Designing a minibinder against a Cellvibrio immunity-domain protein

A tyrosine one place from the end of the target chain lies against both a strand and a helix of the starting binder. It belongs to an Immunity MXAN-0049 protein domain-containing protein from Cellvibrio sp. 79, here paired with an 89-residue minibinder. All structures and effects on binding described below come from computation, and none has been measured.

Target sequence: MAHPHTEKVTSASASAIRSSLLITDGEPSQTVYAIHADYQRYKSFVISRQIVRKALGQETQFHFSRTPKRYLNDWQPFAISFENLGSSLRTAMPDIMVRNGRLFLSIAAYDALSPIIAEHGEFLPITYEGNNGFIFNVLSVAEDVFETDKRPCNQNDFGEVQSLSFHNNKIEKMALFRTATDGYLEIYCSEALREAIEKSQLKGIKFSGDTEKIYQ

Starting binder: MKEIIRKVAEETLEKLFKGVPDKYTVEINVNQSENSVFIQVKVPQEGKTLFLFYPAPEEDVDEAILSHLRRKLVEFVASVLGVKPSEVV

Backbone model:
Amino acid sequence: MAHPHTEKVTSASASAIRSSLLITDGEPSQTVYAIHADYQRYKSFVISRQIVRKALGQETQFHFSRTPKRYLNDWQPFAISFENLGSSLRTAMPDIMVRNGRLFLSIAAYDALSPIIAEHGEFLPITYEGNNGFIFNVLSVAEDVFETDKRPCNQNDFGEVQSLSFHNNKIEKMALFRTATDGYLEIYCSEALREAIEKSQLKGIKFSGDTEKIYQ
Amino acid sequence: MKEIIRKVAEETLEKLFKGVPDKYTVEINVNQSENSVFIQVKVPQEGKTLFLFYPAPEEDVDEAILSHLRRKLVEFVASVLGVKPSEVV
């Protein structure tokens, strides 16, 4: 049997997964991507709890809470390190990397992206291996989620239901954002930011874009 | 938290591969550092690997993390099987 009823799949599925990611009331005007680390090719940053508490005080929530909060006013730069967190034998230093709702930015990434992202968070100075860089702390939040998130007792654990849908009007102004709906675990970005990252040839991350997530 | 993450991943993957032809090897590695729990799931036959990184565990199991883990496993298995996530059961 040929695999496909491609005609049937096309008519029946209708890119259902991508459609379920879009706000249905009103015209879709913007595609949203999740930002993922490329652990197979690039090192990821590691932040020591001890170093954070020494630099920022014992009561700091930076690195200990996912909840969006401002840290720049009391910020003291510290060193971070980079490690191979995947299993690949050949990892390189990234230009940009994501972890726990924050972005590492090399100076090159900062130069390329700061005009686009500056209003959506704060640039927290750090050093790494003698270089200057930033942790970008994302503060923009989108809390309006689709009806599928309104049924906690009926959440489908099998994919099509755990896709997040966002109201188009609020997303239109956000180059990047986080949401309480996923526990602030991921950073989401606009097509325009994705294109700016790719045009600048910044390495370190991948983008989700359709039914097959980044590990595909 | 390492043990909880491993258990949820194992249980979820067993469900997702139920009824699937027995030609896939699923390797699960879970490591915990001071700051994070790292999970790697590999299916060598398709050359696919899922990497996930979660904040270091504190006390109670964080349901947002477990929900996220299950969602990512569904998406990963769908990719391995070449189907839509909605078709993975």

That tyrosine is the target's Y215. Each variant makes one or more swaps in the binder and is compared with the incumbent, the best design so far, which at first is the starting binder.

F51G removes a ring on the binder's third strand that lies against target Y39, Q40 and G86. The variant is predicted to bind more weakly. The binder adopts a different pose, with G51 forming a backbone-to-backbone hydrogen bond to target Y215. That bond probably cannot make up for the lost aromatic packing.

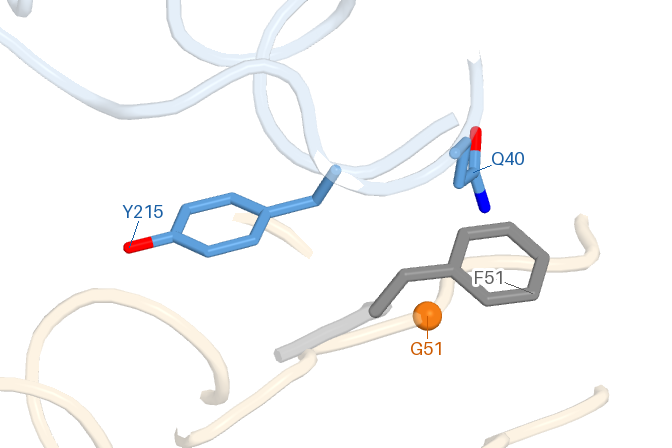
F51G near target Q40 and Y215, with the old side chain in gray, the new residue in orange and target residues in blue. Here and below, any dashes link polar atoms that lie close in one sampled model; the text goes by what most predictions agree on, which may be fewer bonds.

S79E replaces a small serine on the binder's second helix that rests against target Y215. The swap is expected to reduce affinity. In a shifted pose, glutamate touches target T211 as well as Y215, but gains no charged partner, which may leave the cost of shielding it from water unpaid.

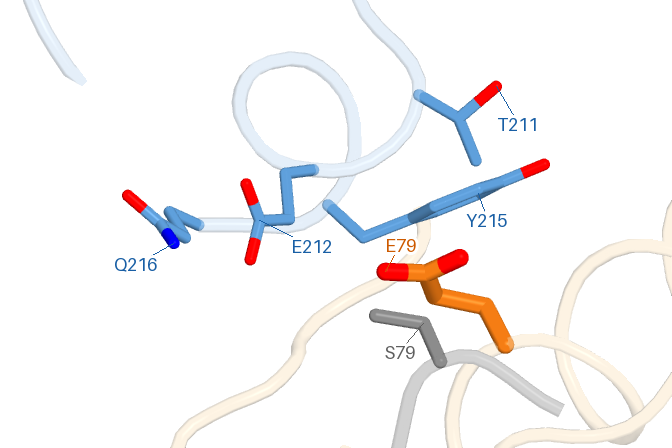
S79E with target T211, E212, Y215 and Q216.

N31K/F53L/R71M combines swaps on the binder's first strand, third strand and second helix. N31 has no steady target contact, F53 packs against target L85 and R99, and R71 hydrogen-bonds to target Q162. Together they are predicted to boost binding greatly, and this variant becomes the incumbent. The pose shifts: L53 keeps the phenylalanine's partners, K31 grazes target L85 and G86, and M71 brushes target R151. Leucine may fit its niche better, but this comparison cannot apportion the credit.

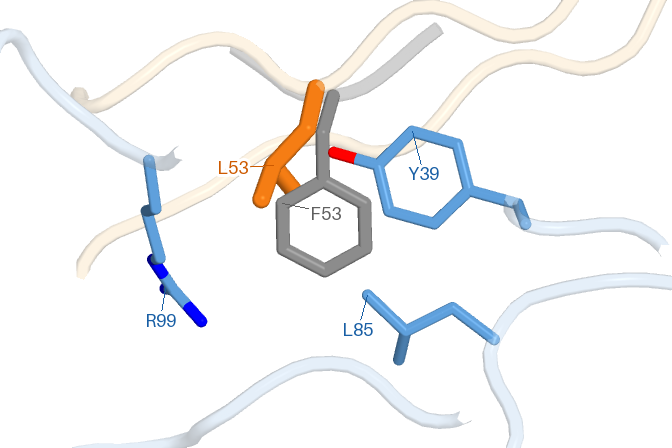
F53L with target Y39, L85 and R99.

E34S shortens a binder loop residue that lies along target R49. Binding is predicted to diminish. Serine scarcely reaches the arginine, and the shifted pose adds contacts elsewhere with target I47 and Y39. Glutamate's length and negative charge probably suit this positive neighbor better.

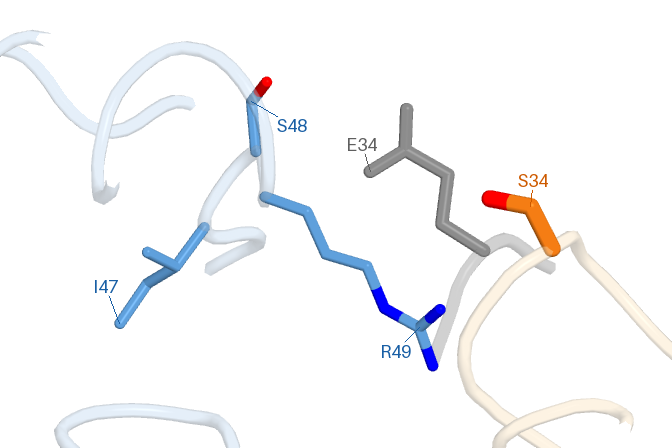
E34S with target I47, S48 and R49.

F38V alters the binder's second strand, where the ring covers target Y39, L85 and G86. This variant is expected to bind more weakly. Valine only skims L85, and as the binder moves, its Q40 loses a hydrogen bond to target S87. A short, branched side chain seems unable to span the patch.

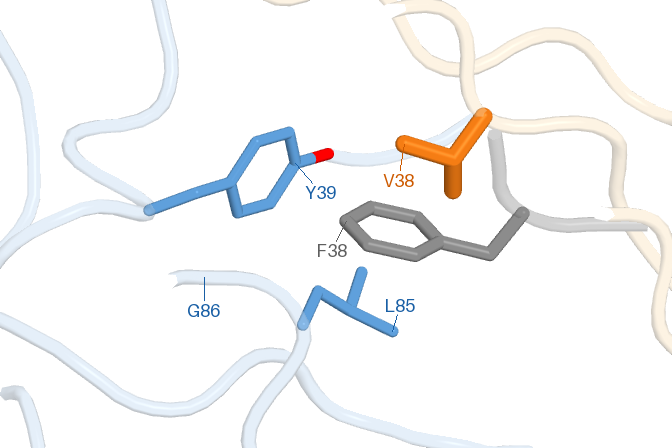
F38V with target Y39, L85 and G86.

L53F/F76Y/V83E changes the leucine against target L85 and R99, a helix phenylalanine against target Y215, and a loop valine with no steady target contact. The combination is expected to reduce affinity sharply. No reliable pose emerges, so there are no new contacts to interpret and no single swap to blame.

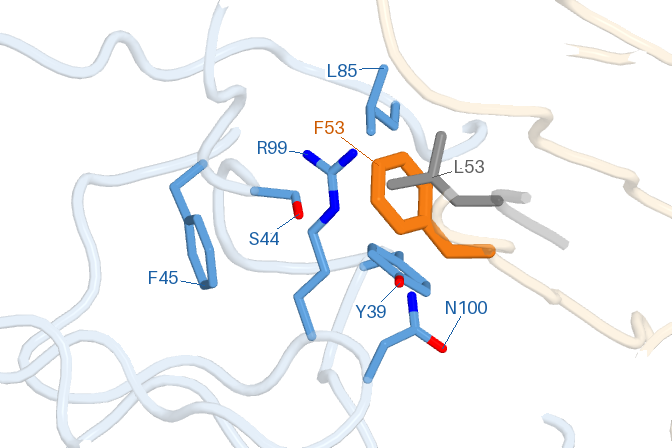
L53F with target residues including Y39, L85, R99 and N100.

F38H puts a smaller, polar ring in place of the phenylalanine over target Y39, L85 and G86. Much weaker binding is predicted. Histidine retains only L85 in a shifted pose. Since it fares worse than the smaller valine, the patch appears to favor nonpolar character as well as breadth.

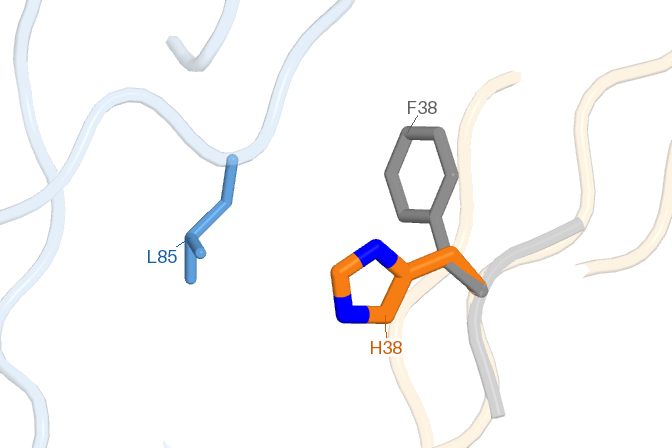
F38H beside target L85.

E34P introduces proline at the loop position that leans on target R49. The swap is predicted to diminish binding. Proline hardly touches R49, although the repositioned binder gains hydrogen bonds to target H36 and Y215. As with serine, loss of reach and charge is a plausible cause.

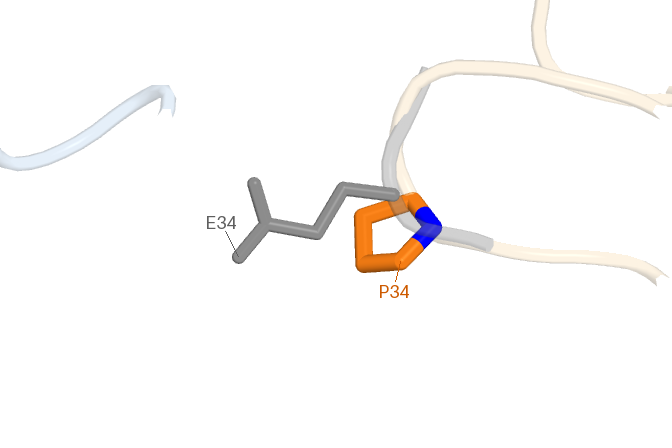
The E34P swap, with no target residue near enough to be drawn.

S36A/K48Y/F76Q replaces a strand serine in light contact with target R99, along with a strand lysine and a helix phenylalanine that both lie against target Y215. The variant is predicted to bind far more weakly. It docks differently: A36 has no steady contact, Y48 hydrogen-bonds to target R66, and Q76 bonds to target R66 and N100 while touching L185. Disrupting the packing around Y215 may contribute, though the swaps cannot be separated.

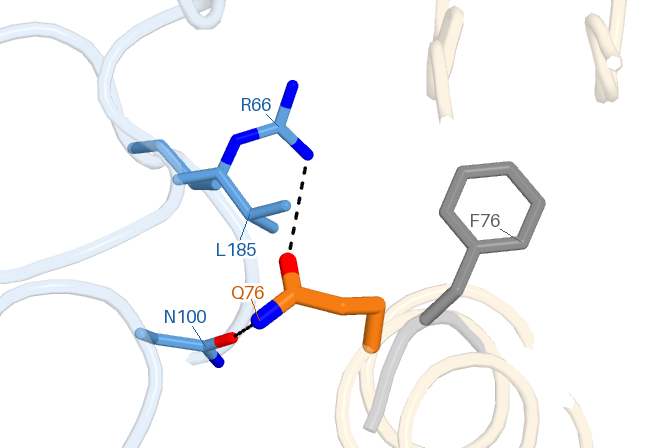
F76Q with target R66, N100 and L185.

K72M takes the charge from a helix lysine that forms a salt bridge with target E186. A large drop in affinity is expected. The model finds no dependable pose. Methionine has similar length but cannot pair with a carboxylate, which suggests that the charge helps hold this helix on the target.

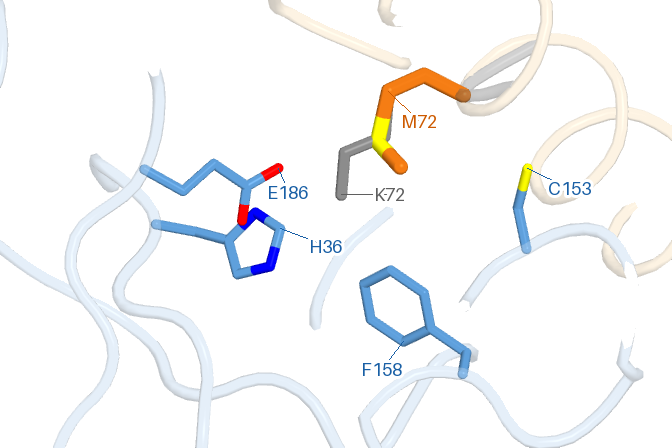
K72M with target H36, C153, F158 and E186.

L50K adds charge at a third-strand leucine that packs against target Y215. This swap is predicted to diminish binding severely. Lysine still touches Y215 and forms a salt bridge with target E212, but the pose shifts and the binder loses contacts from E34 to target R49, Q40 to target S87, and K48 to Y215. The new ion pair apparently does not repay the wider disturbance.

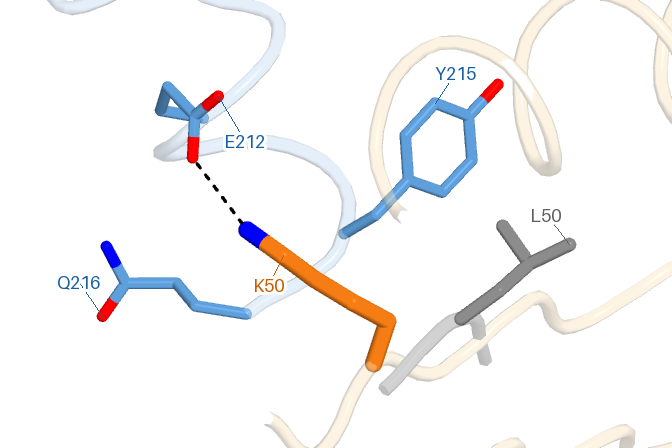
L50K with target E212, Y215 and Q216.

L53F, made alone, restores the original ring where leucine meets target L85 and R99. The variant is expected to bind much more weakly. Phenylalanine keeps R99 but loses L85, and binder Q40 parts from target S87 as the pose moves. This isolates a preference for leucine in the incumbent, probably a matter of shape, and suggests that F53L contributed to the earlier gain.

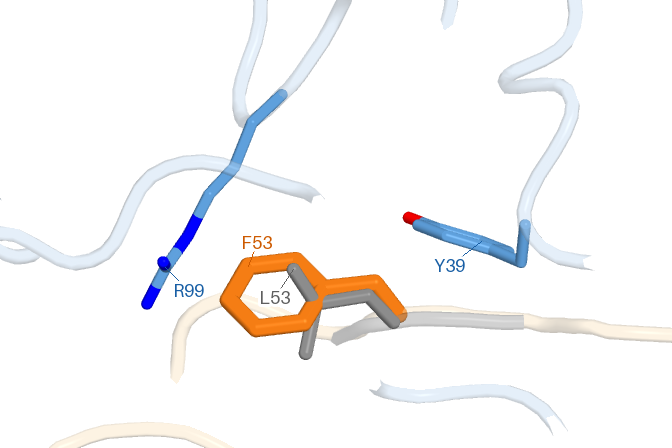
L53F with target Y39 and R99.

E34D/N35H/M71E changes two loop residues and one in the second helix. E34 rests on target R49, N35 hydrogen-bonds to target R49 and H63 while touching F64, and M71 brushes target R151. These swaps are expected to reduce affinity greatly. Without a trustworthy pose, the cause remains unresolved, and the result says little about aspartate itself at position 34.

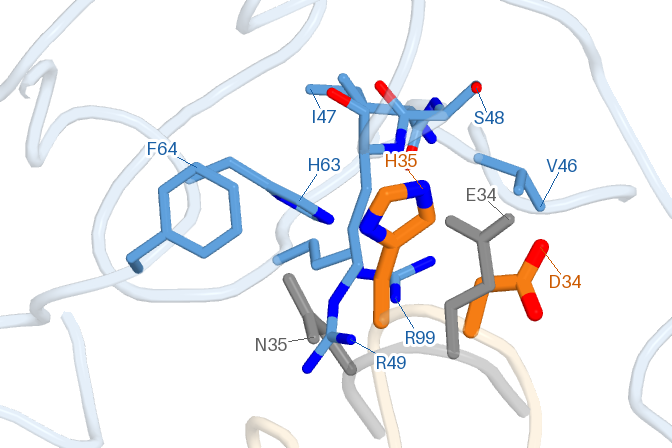
N35H and E34D with target residues including R49, H63, F64 and R99.

H68V replaces a helix histidine that packs against target L185 and E186 and hydrogen-bonds to the latter. Binding is predicted to diminish steeply. In the shifted pose, valine touches target D182 and L185 but leaves E186. Together with K72M, this suggests that the target's glutamate needs polar partners.

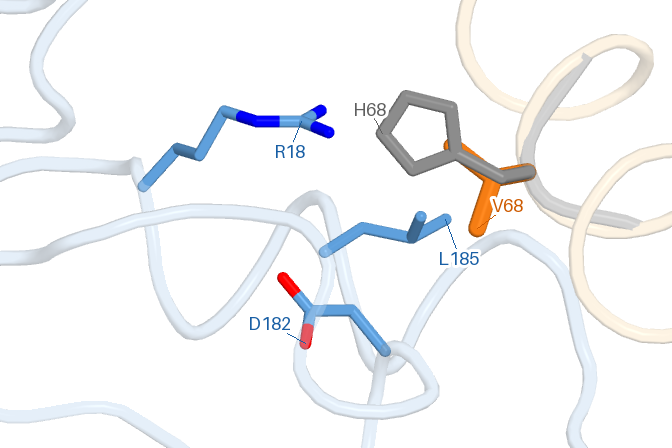
H68V with target R18, D182 and L185.

E34L exchanges the glutamate beside target R49 for a hydrophobic side chain. This variant is predicted to bind far more weakly. Leucine settles against target V46 instead, and the moving binder loses its Q40 bond to target S87 and its P55 contact with target L185. Nonpolar bulk seems a poor substitute for an acid here.

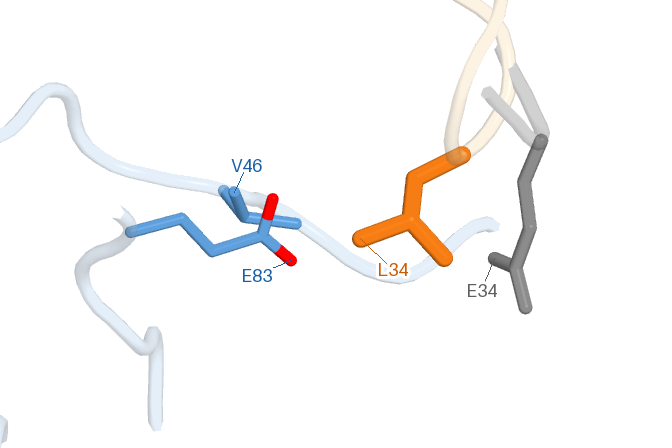
E34L with target V46 and E83.

E34R reverses the charge of the same residue facing target R49. The reversal is expected to reduce affinity strongly. The new arginine still packs against R49 in a shifted pose, bringing like charges together. Repulsion is a likely cause, and every single swap tried here is consistent with a preference for negative charge.

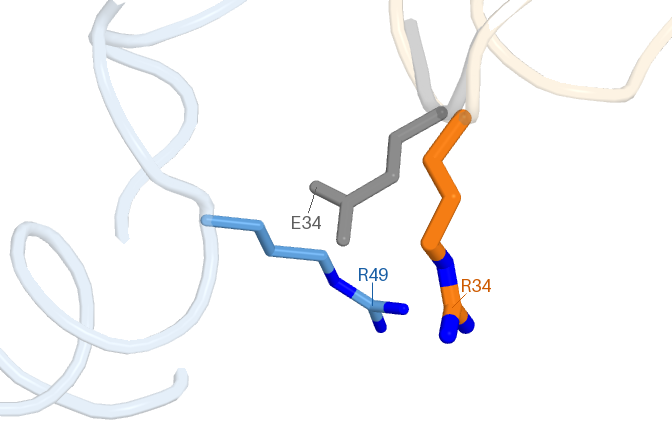
E34R beside target R49.

N35V removes the loop amide that hydrogen-bonds to target R49 and H63 and touches F64. The swap is expected to enhance affinity, making this variant the new incumbent. Valine packs against the same residues without the hydrogen bonds. As the pose adjusts, binder E58 gains a salt bridge to R49 and binder E75 bonds to and packs against target Y215, while P55 leaves target L185. A compact nonpolar group may suit the neighboring rings, with R49 finding a polar partner elsewhere.

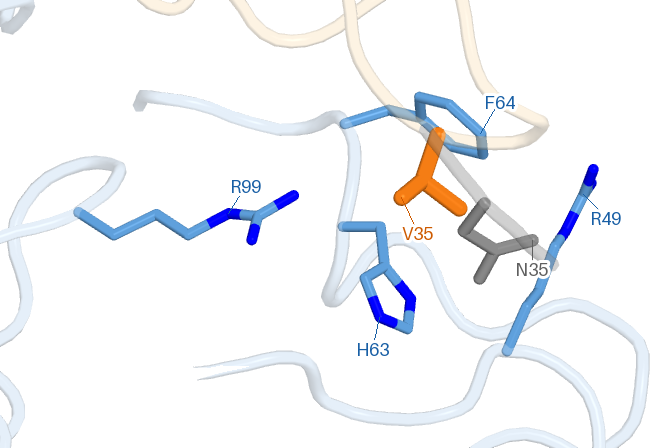
N35V with target R49, H63, F64 and R99.

R70W places a large aromatic group on the second helix, replacing an arginine with no steady target contact. The variant is predicted to bind much more weakly. No convincing pose is found, and the contacts do not explain the loss.

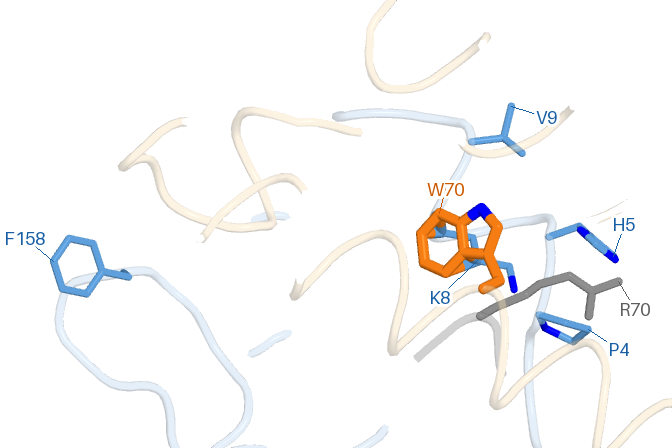
R70W with target P4, H5, K8, V9 and F158.

The best design overall carries N31K/N35V/F53L/R71M. It has a confidently modelled interface and is predicted to bind far more tightly than the starting binder.

Final binder: MKEIIRKVAEETLEKLFKGVPDKYTVEINVKQSEVSVFIQVKVPQEGKTLFLLYPAPEEDVDEAILSHLRMKLVEFVASVLGVKPSEVV

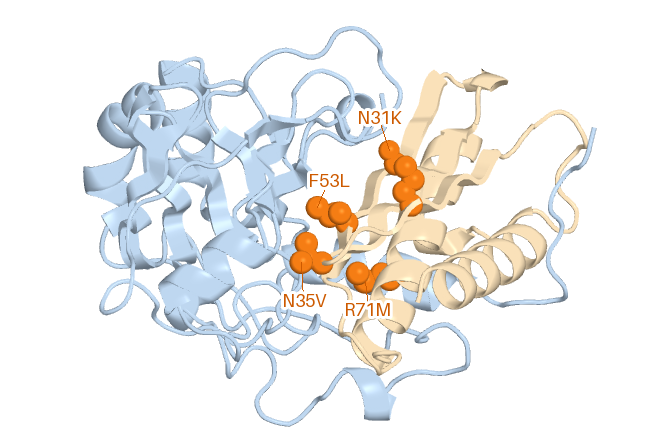
The final complex, with the target in pale blue, the binder in pale orange and side chains that differ from the start as orange spheres.

Against this target, the predictions favor nonpolar packing supported by well-placed charges. Target Y39, L85 and G86 are best covered by the binder's phenylalanines at 38 and 51, with leucine at 53 against target L85 and R99. Target Y215 is surrounded by binder K48, L50, E75, F76 and S79, with uncharged side chains preferred at 50 and 79. Target R49 forms salt bridges with binder E34 and E58 in the final model, while valine at 35 packs against target H63 and F64. Target E186 favors a hydrogen-bonding histidine at binder position 68 and a positive lysine at 72.

The predictions argue against shrinking the rings at 38 and 51, restoring a ring at 53, removing or reversing the charge at 34, stripping E186 of its polar partners, or placing tryptophan at 70. They also caution against judging a swap by one new salt bridge or hydrogen bond, because the whole binder can move as that bond forms.